The problem at this site is how to cover a largely greasy, helical surface while accommodating the charged arginine and glutamate that lie among its phenylalanines, leucines and methionine. The target is a STAS domain-containing protein from Telmatospirillum, possibly just one domain of it, and the binder is a nanobody. All structures and binding effects here are computed predictions rather than experimental measurements.

Target sequence: MDFEIKDFGGASELWLRGRLTFDANVTFRTIFETLGKKHGQRITADISGLDFIDSAGLGMLLLLKEASGDRLTLRSPRGQVNRLLSACHFHTIVPVTDWGDAAMEAGRDSRMCPAPGL

Starting nanobody: DVQLVESGGGLVQPGGSLRLSCAASGRTLGTDAVGWFRQAPGKAREFVVAILRDGGTVDAVSLEGRFTISRDNAKNTVYLQINSLRPEDTAVYYCASTSRKVTSEYSFMLWVDYWGQGTLVTVSS

Folding the sequences together gives this model.
């Protein structure tokens, strides 16, 4: 997984690419430490470059939401990521923008959600 | 040098039980958060169960309580008891630890400091 952080003096944009799974934990630790220094700052995570996410990846996003003081927004989920976030109703926990129409249809298939306790 | 060494893996029949051990050297586990992950072929490593710094335990809900963790500080060892084994439990099981205070499986997964080399559990008739 790769990332870029853009700082706007009171808000940050986090750009993610590749696969957000447990194997990304070391990389995500760097993200978490970097954004934690900006305590309480609004974070927009652009996830249009993510090809895959699993339950560990959802957990990492939840930790980031907590670090942001509940000021995290996700932007542009695509493909499998879009379907997983929809299936888990993740938008009820973290705001999501720029959904596709396929996301709303996939959201009715809860069997795709690997973290049913969310 | 900190090392975690898993043992106790092997071939078991469905419905059986198995106890895995994780012995630590180079560091006293003490109250460190310690837990177990597993990785089935072609899949990402997944969380199984952990004992956190406060002594509380957390397990993956999907495993339906079949996995129990315990700690023996006198032996600097952590155990995983696996009951009612199923073929889908076939995986390499990894011991993992962190000295960071963590309160959930997700924060444990994020902050793991040390890994064992793994022990293979195969469940087949």
């Amino acid at each position: 997984m790769d990332f870029e952080i853009k700082d706007f003096g009171g808000a940050s944009e986090l750009w993610l690419r590749g696969r957000l799974t447990f194997d990304a934990n070391v990389t995500f630790r760097t993200i978490f430490e970097t954004l934690g220094k900006k305590h309480g700052q609004r974070i927009t995570a652009d996830i249009s470059g993510l090809d895959f996410i699993d339950s560990a990846g959802l957990g990492m996003l939840l930790l980031l939401k907590e670090a942001s003081g509940d000021r995290l927004t996700l932007r542009s989920p695509r493909g499998q990521v879009n379907r997983l976030l929809s299936a888990c109703h993740f938008h009820t926990i973290v705001p999501v923008t720029d959904w596709g129409d396929a996301a709303m249809e996939a959201g009715r298939d809860s069997r795709m959600c690997p973290a049913p306790g969310l | 040098d900190v090392q975690l060494v898993e043992s106790g893996g092997g071939l078991v029949q469905p419905g059986g039980s198995l106890r895995l051990s994780c012995a630590a050297s180079g560091r006293t586990l003490g109250t460190d958060a310690v837990g177990w992950f597993r990785q089935a072929p072609g899949k990402a490593r997944e969380f199984v169960v952990a004992i956190l710094r406060d002594g509380g335990t957390v397990d993956a809900v999907s495993l339906e309580g079949r996995f129990t963790i315990s700690r023996d500080n006198a032996k600097n060892t952590v155990y995983l008891q696996i009951n009612s084994l199923r073929p889908e439990d076939t995986a390499v099981y990894y011991c993992a630890s962190t000295s960071r205070k963590v309160t959930s499986e997700y924060s444990f997964m994020l902050w793991v400091d040390y890994w064992g080399q793994g022990t293979l559990v195969t469940v087949s008739s």

Numbering runs sequentially along each chain, not by an antibody scheme. The nanobody's framework residues Phe37, Arg45 and Trp115 gather around target Phe22, while its CDR3 loop lies across the helices. Every substitution is in the nanobody, and each mutant is built from and compared with the template, the best design so far.

## Mutant 1: positions 110 and 111

In p.Leu110Phe + p.Trp111Phe, two CDR3 neighbours change. Leu110 rests against target Phe28, Arg29, Phe32 and Leu63, its backbone hydrogen-bonding to Arg29, while Trp111 covers target Arg29, Phe32 and Glu33. The mutant is predicted to bind far worse, with no reliable pose. A rigid ring may not fit leucine's space, and position 111 also loses its hydrogen-bond donor.

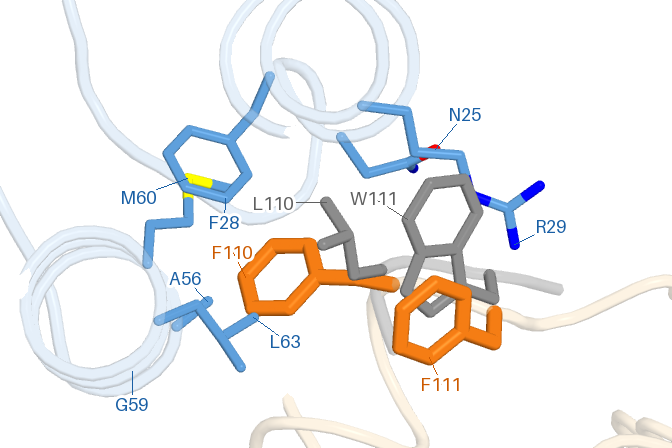
p.Leu110Phe + p.Trp111Phe near target Phe28, Arg29 and Leu63, with old side chains gray, new ones orange and target residues blue. In every panel, a dashed line is a polar contact in that particular model; the discussion ignores those that don't recur across predictions.

## Mutant 2: positions 100, 110 and 112

Alongside Leu110, p.Arg100Gln + p.Leu110Pro + p.Val112Ile replaces an arginine that grazes target Glu33 and a valine whose backbone hydrogen-bonds to target Arg29. Predicted binding is much worse, and the nanobody finds no settled position. Proline could distort the backbone that holds Arg29, though it is only one of three suspects.

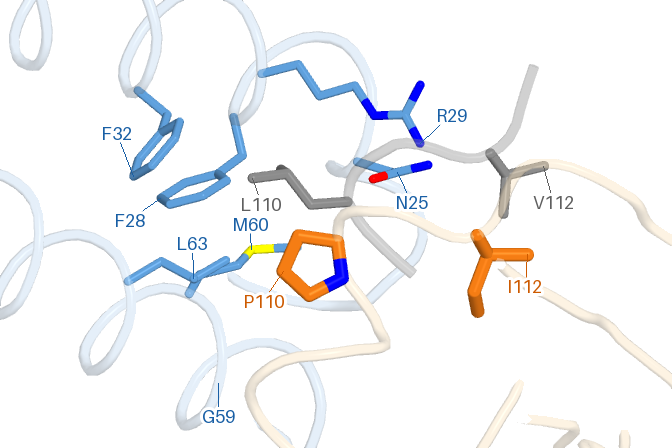
p.Leu110Pro + p.Val112Ile near target Phe28, Arg29 and Phe32.

## Mutant 3: positions 30, 58 and 109

In p.Gly30Ser + p.Val58Ile + p.Met109Gln, the CDR1 glycine and CDR2 valine have no lasting target contact. CDR3's Met109 touches target Phe22 and Ala56, with a backbone hydrogen bond to Asn25. This mutant is predicted to bind about as well as the template, which stays. Ser30 and Ile58 remain off the interface, and Gln109 keeps only Phe22. Glutamine's similar length and flexibility may make it a passable stand-in.

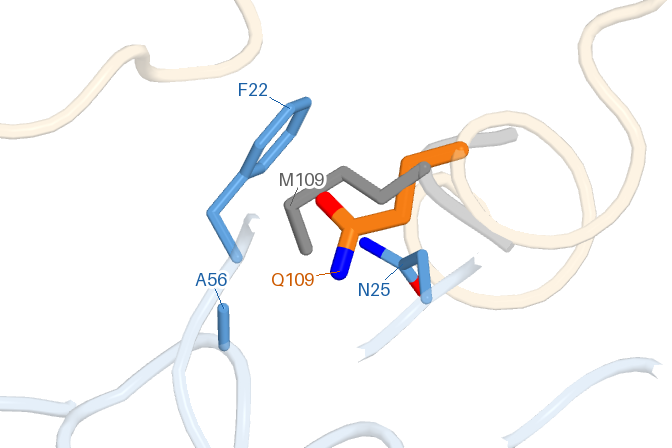
p.Met109Gln beside target Phe22, Asn25 and Ala56.

## Mutant 4: positions 106, 109 and 110

Next, p.Tyr106Ser + p.Met109Ile + p.Leu110Lys alters the tyrosine lying on target Gly59 and Leu63, plus both central aliphatic residues. It is predicted to bind far worse, without a trustworthy pose. Plausibly, serine covers too little surface, and lysine brings positive charge into a greasy patch beside target Arg29.

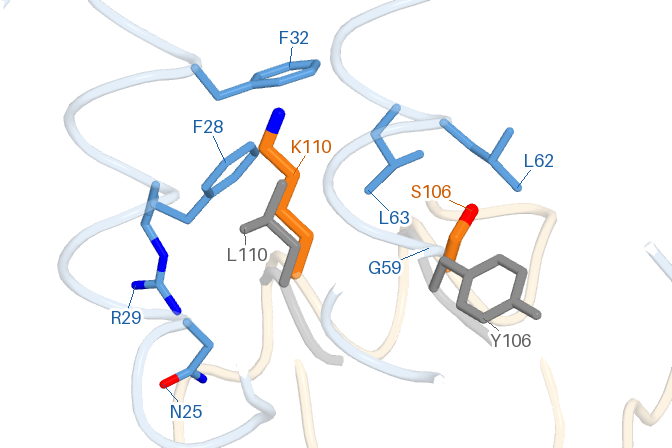
p.Leu110Lys + p.Tyr106Ser, overlaid on the template's pose, near target Arg29, Phe32, Gly59 and Leu63.

## Mutant 5: positions 106 and 110

With p.Tyr106Thr + p.Leu110Val, smaller side chains replace two that share target Leu63. The prediction is for worse binding. Thr106 touches target Gly59, Met60 and Leu63, and the nanobody's Ser107 settles against Leu63. Val110 keeps the other contacts of leucine but misses target Phe28, so the shorter pair probably fills the surface less completely.

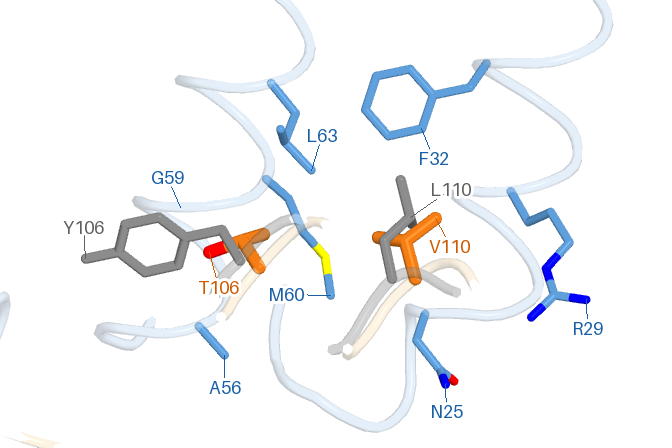
p.Leu110Val + p.Tyr106Thr near target Arg29, Phe32, Met60 and Leu63.

## Mutant 6: positions 100, 109 and 110

Aromatics arrive in p.Arg100Tyr + p.Met109Trp + p.Leu110Tyr, replacing the residues at target Glu33, Phe22 and Phe32, respectively. The mutant is expected to bind much worse, and its placement is uncertain. Two adjacent bulky side chains may hold the loop off the helices.

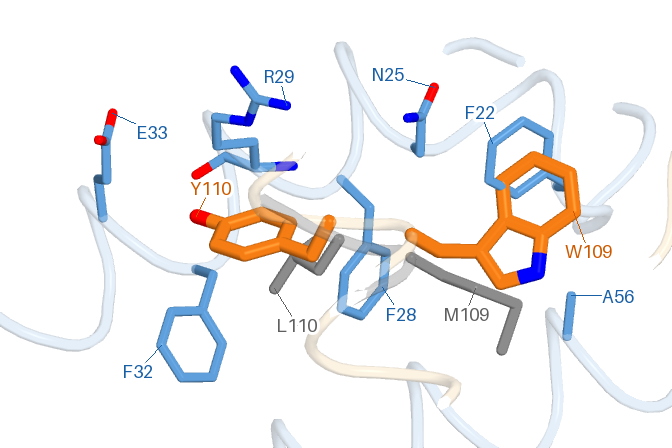
p.Leu110Tyr + p.Met109Trp, overlaid on the template's pose, near target Phe22, Phe28 and Phe32.

## Mutant 7: positions 107 and 109

In p.Ser107Met + p.Met109Glu, the serine only brushes target Leu63, while the methionine lies against target Phe22 and Ala56. Far worse binding is predicted, with no dependable pose. Since similarly shaped glutamine is tolerated at 109, burying a charge is a likely cost, although Met107 could also crowd the interface.

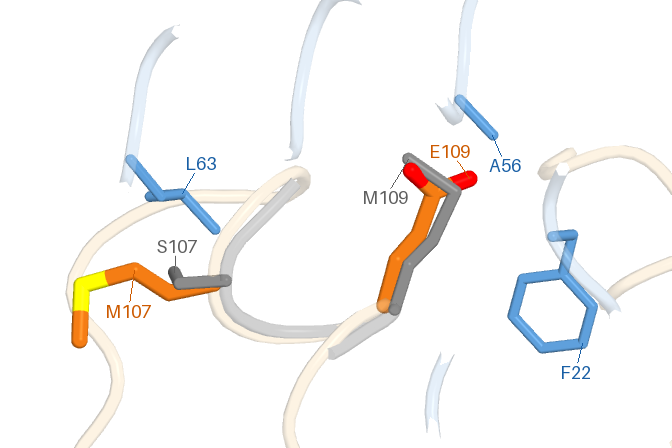
p.Met109Glu + p.Ser107Met, overlaid on the template's pose, near target Phe22, Ala56 and Leu63.

## Mutant 8: positions 106, 107 and 110

The substitutions p.Tyr106Trp + p.Ser107Ala + p.Leu110Ile change three residues around target Leu63. This mutant is predicted to bind better and becomes the template. Trp106 adds target Leu62, while Ala107 still just skims Leu63. Ile110 trades target Phe28 and Leu63 for Asn25 and Met60, retaining Phe32 and the Arg29 hydrogen bond. The nanobody's Met109 now reaches Met60 too. Snugger hydrophobic packing seems likely, but this mutant alone cannot assign the credit.

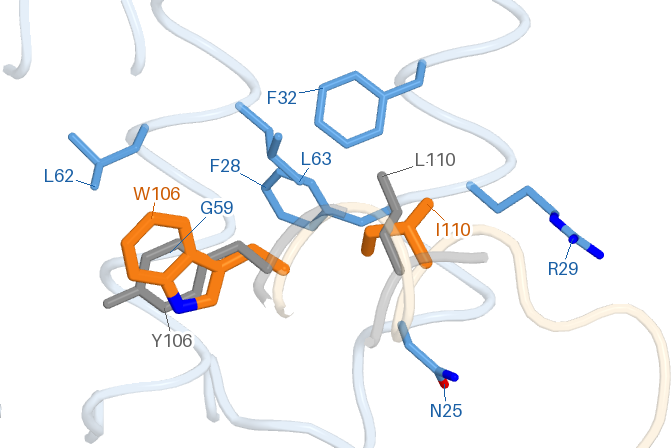
p.Leu110Ile + p.Tyr106Trp near target Asn25, Phe32, Leu62 and Leu63.

## Mutant 9: positions 111 and 113

In p.Trp111Tyr + p.Asp113Gln, the tryptophan now lies on target Arg29 and Glu33, and the aspartate has no steady partner on the target. Predicted binding is better again, so both substitutions are carried forward. Tyr111 hydrogen-bonds to target Glu33 and touches Arg29 and Phe32, while Gln113 stays clear. The nanobody's Arg100 forms a salt bridge with Glu33, and Ile110 reaches target Leu63. Tyrosine's hydroxyl may suit this polar edge, and removing Asp113's charge may free Arg100 to engage it.

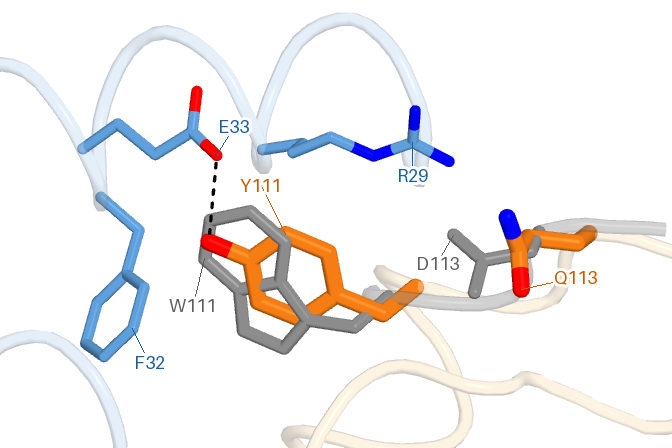
p.Trp111Tyr + p.Asp113Gln with target Arg29, Phe32 and Glu33.

## Mutant 10: positions 104, 110 and 111

In p.Ser104Asp + p.Ile110Gln + p.Tyr111Met, the serine grazes target Leu63 and the tyrosine bonds to Glu33. The isoleucine, in this template, contacts target Asn25, Phe28, Arg29, Phe32 and Leu63. The mutant is predicted to bind far worse and lacks a convincing pose. Glutamine probably suits the greasy centre poorly, and methionine cannot replace the hydroxyl.

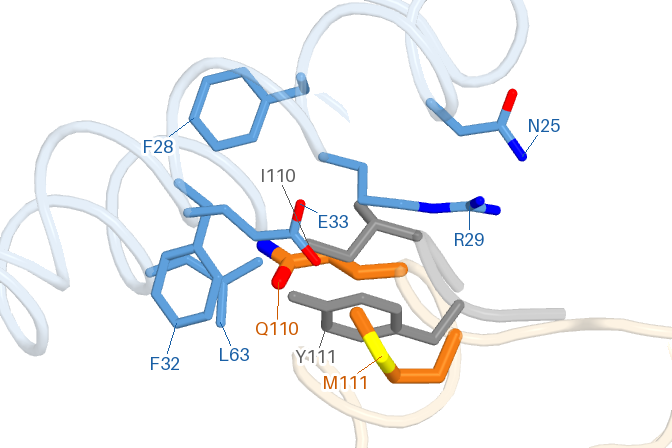
p.Ile110Gln + p.Tyr111Met, overlaid on the template's pose, near target Phe28, Phe32 and Glu33.

## Mutant 11: positions 104, 110 and 111

The same sites, facing target Leu63, Phe32 and Glu33, change in p.Ser104Asp + p.Ile110Leu + p.Tyr111Arg. Binding is again predicted to be far worse, with no clear pose. Leucine is accommodated in the starting design, so suspicion falls on the new charges: Arg111 beside target Arg29, or Asp104 near Leu63.

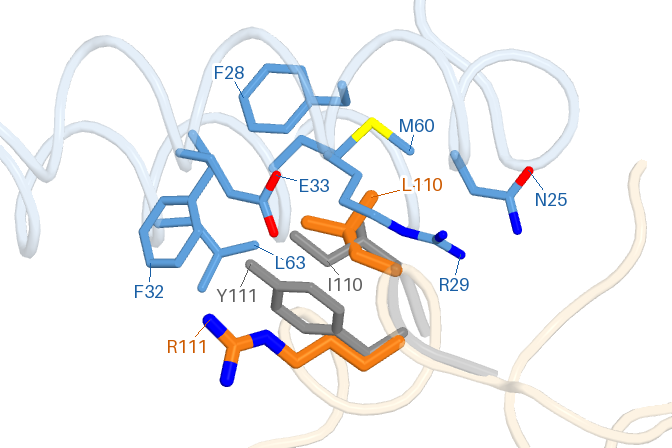
p.Ile110Leu + p.Tyr111Arg, overlaid on the template's pose, near target Arg29, Phe32 and Glu33.

## Mutant 12: positions 100, 109 and 111

With p.Arg100Asn + p.Met109Val + p.Tyr111Phe, both partners of target Glu33 change, as does the methionine on target Phe22, Ala56 and Met60. Much worse binding is expected, and no pose is secure. Losing both the charge and the hydroxyl could leave Glu33 unsatisfied, while valine lacks methionine's reach.

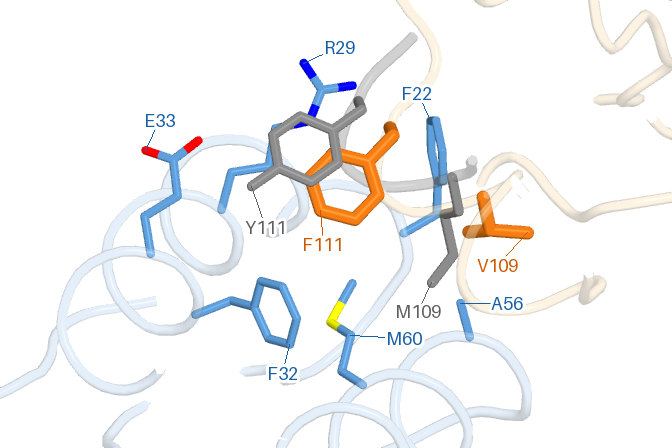
p.Met109Val + p.Tyr111Phe near target Phe22, Glu33 and Met60.

## Mutant 13: positions 107 and 110

Here p.Ala107Phe + p.Ile110Tyr puts rings in place of the alanine skimming target Leu63 and the isoleucine against target Phe28 and Phe32. The mutant is predicted to bind far worse, with its placement unresolved. Crowding is plausible at either position.

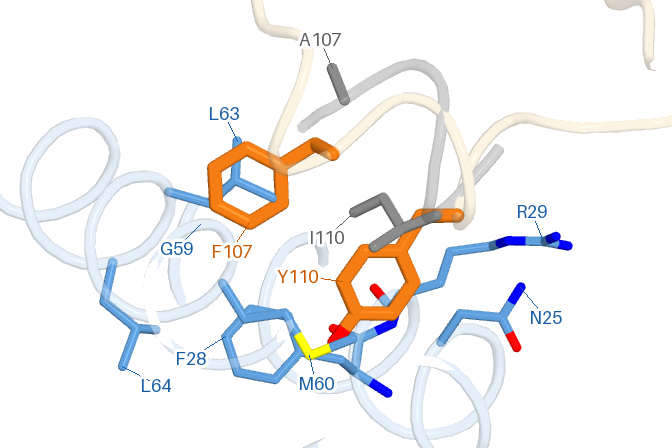
p.Ile110Tyr + p.Ala107Phe, overlaid on the template's pose, near target Phe28, Met60 and Leu63.

## Mutant 14: positions 110 to 112

In p.Ile110Gln + p.Tyr111Thr + p.Val112Gln, three consecutive residues along target Arg29 turn small or polar; the valine meets it only lightly in this template. Predicted binding is much worse, again without a reliable pose. The loop probably gives up too much hydrophobic cover over target Phe32.

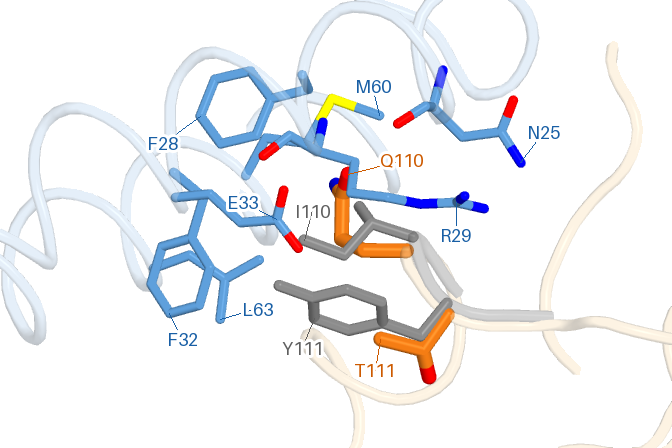
p.Ile110Gln + p.Tyr111Thr, overlaid on the template's pose, near target Arg29, Phe32 and Glu33.

## Mutant 15: positions 106 and 107

The pair p.Trp106Tyr + p.Ala107Ser restores the starting residues where tryptophan covers target Gly59, Leu62 and Leu63 and alanine brushes Leu63. Predicted binding is essentially unchanged, and the template stays. Tyr106 and Ser107 make the same contacts, so either ring appears adequate. This points to Ile110 as the source of mutant 8's gain, although the background has since changed.

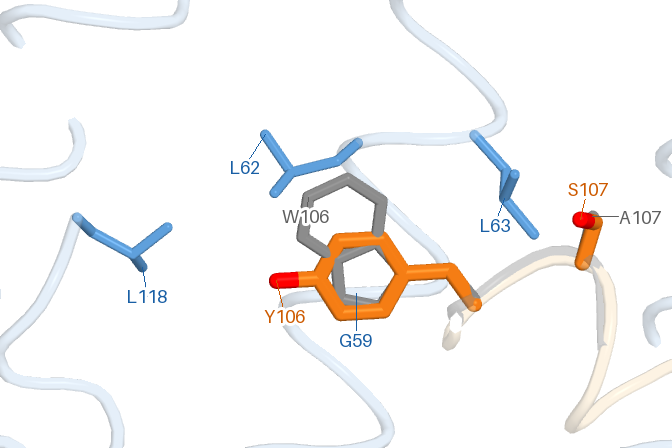
p.Trp106Tyr + p.Ala107Ser beside target Gly59, Leu62 and Leu63.

## Mutant 16: positions 100, 109 and 110

In p.Arg100Phe + p.Met109Ile + p.Ile110Leu, the arginine pairs with target Glu33, the methionine spans target Phe22, Ala56 and Met60, and the isoleucine sits against Phe32. The mutant is predicted to bind far worse. Phe100 makes no lasting contact, and Ile109 keeps only Phe22 and the backbone bond to target Asn25. Leu110 retains isoleucine's contacts and adds Met60, while Trp106 shifts from target Leu62 toward Ser55 and Ala56. The lost salt bridge and thinner packing at 109 are the likeliest costs.

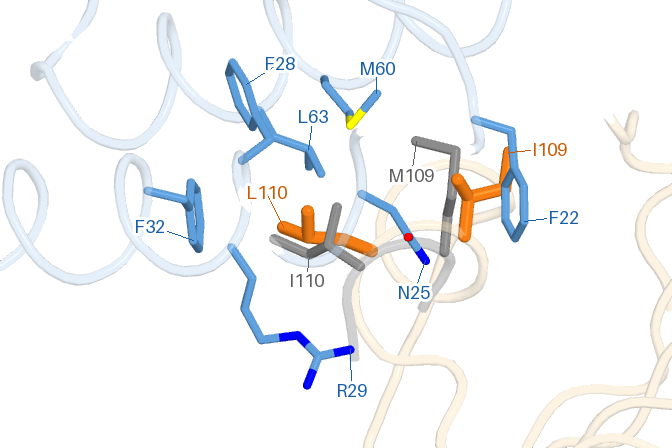
p.Ile110Leu + p.Met109Ile near target Phe22, Asn25, Phe32 and Met60.

## What the site asks for

The best design is mutant 9, carrying p.Tyr106Trp + p.Ser107Ala + p.Leu110Ile + p.Trp111Tyr + p.Asp113Gln. It is predicted to bind far better than the starting nanobody, with a confidently modelled interface.

Final nanobody: DVQLVESGGGLVQPGGSLRLSCAASGRTLGTDAVGWFRQAPGKAREFVVAILRDGGTVDAVSLEGRFTISRDNAKNTVYLQINSLRPEDTAVYYCASTSRKVTSEWAFMIYVQYWGQGTLVTVSS

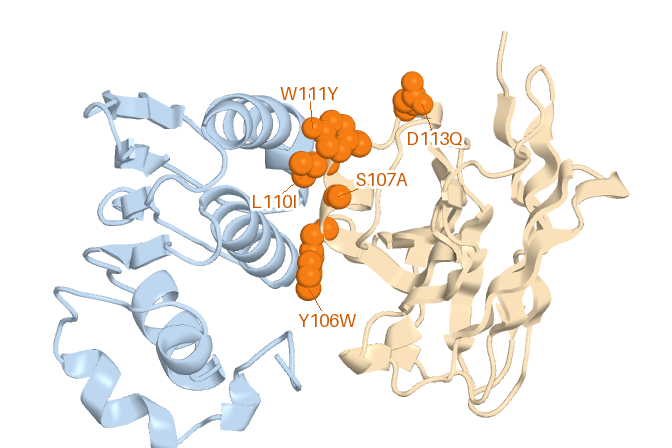
The final complex, with the target pale blue, the nanobody pale orange and side chains that differ from the start as orange spheres.

The predictions favor a hydrophobic centre with a polar edge. Nanobody position 110 wants a medium aliphatic residue, preferably isoleucine, against target Phe28, Phe32 and Leu63, with its backbone bonded to Arg29. Position 109 suits a long, unbranched, neutral side chain, methionine or glutamine, at target Phe22, which framework Phe37, Arg45 and Trp115 also surround. Either tryptophan or tyrosine at 106 covers target Gly59, Leu62 and Leu63, and at the edge Tyr111 and Arg100 together satisfy target Glu33.

The predictions disfavor rings, proline or polar residues at 110, bulk at 107, and charge, bulk or beta-branching at 109, as well as removing the partners of target Glu33. Because every mutant combines substitutions, these preferences are inferences from the overall pattern.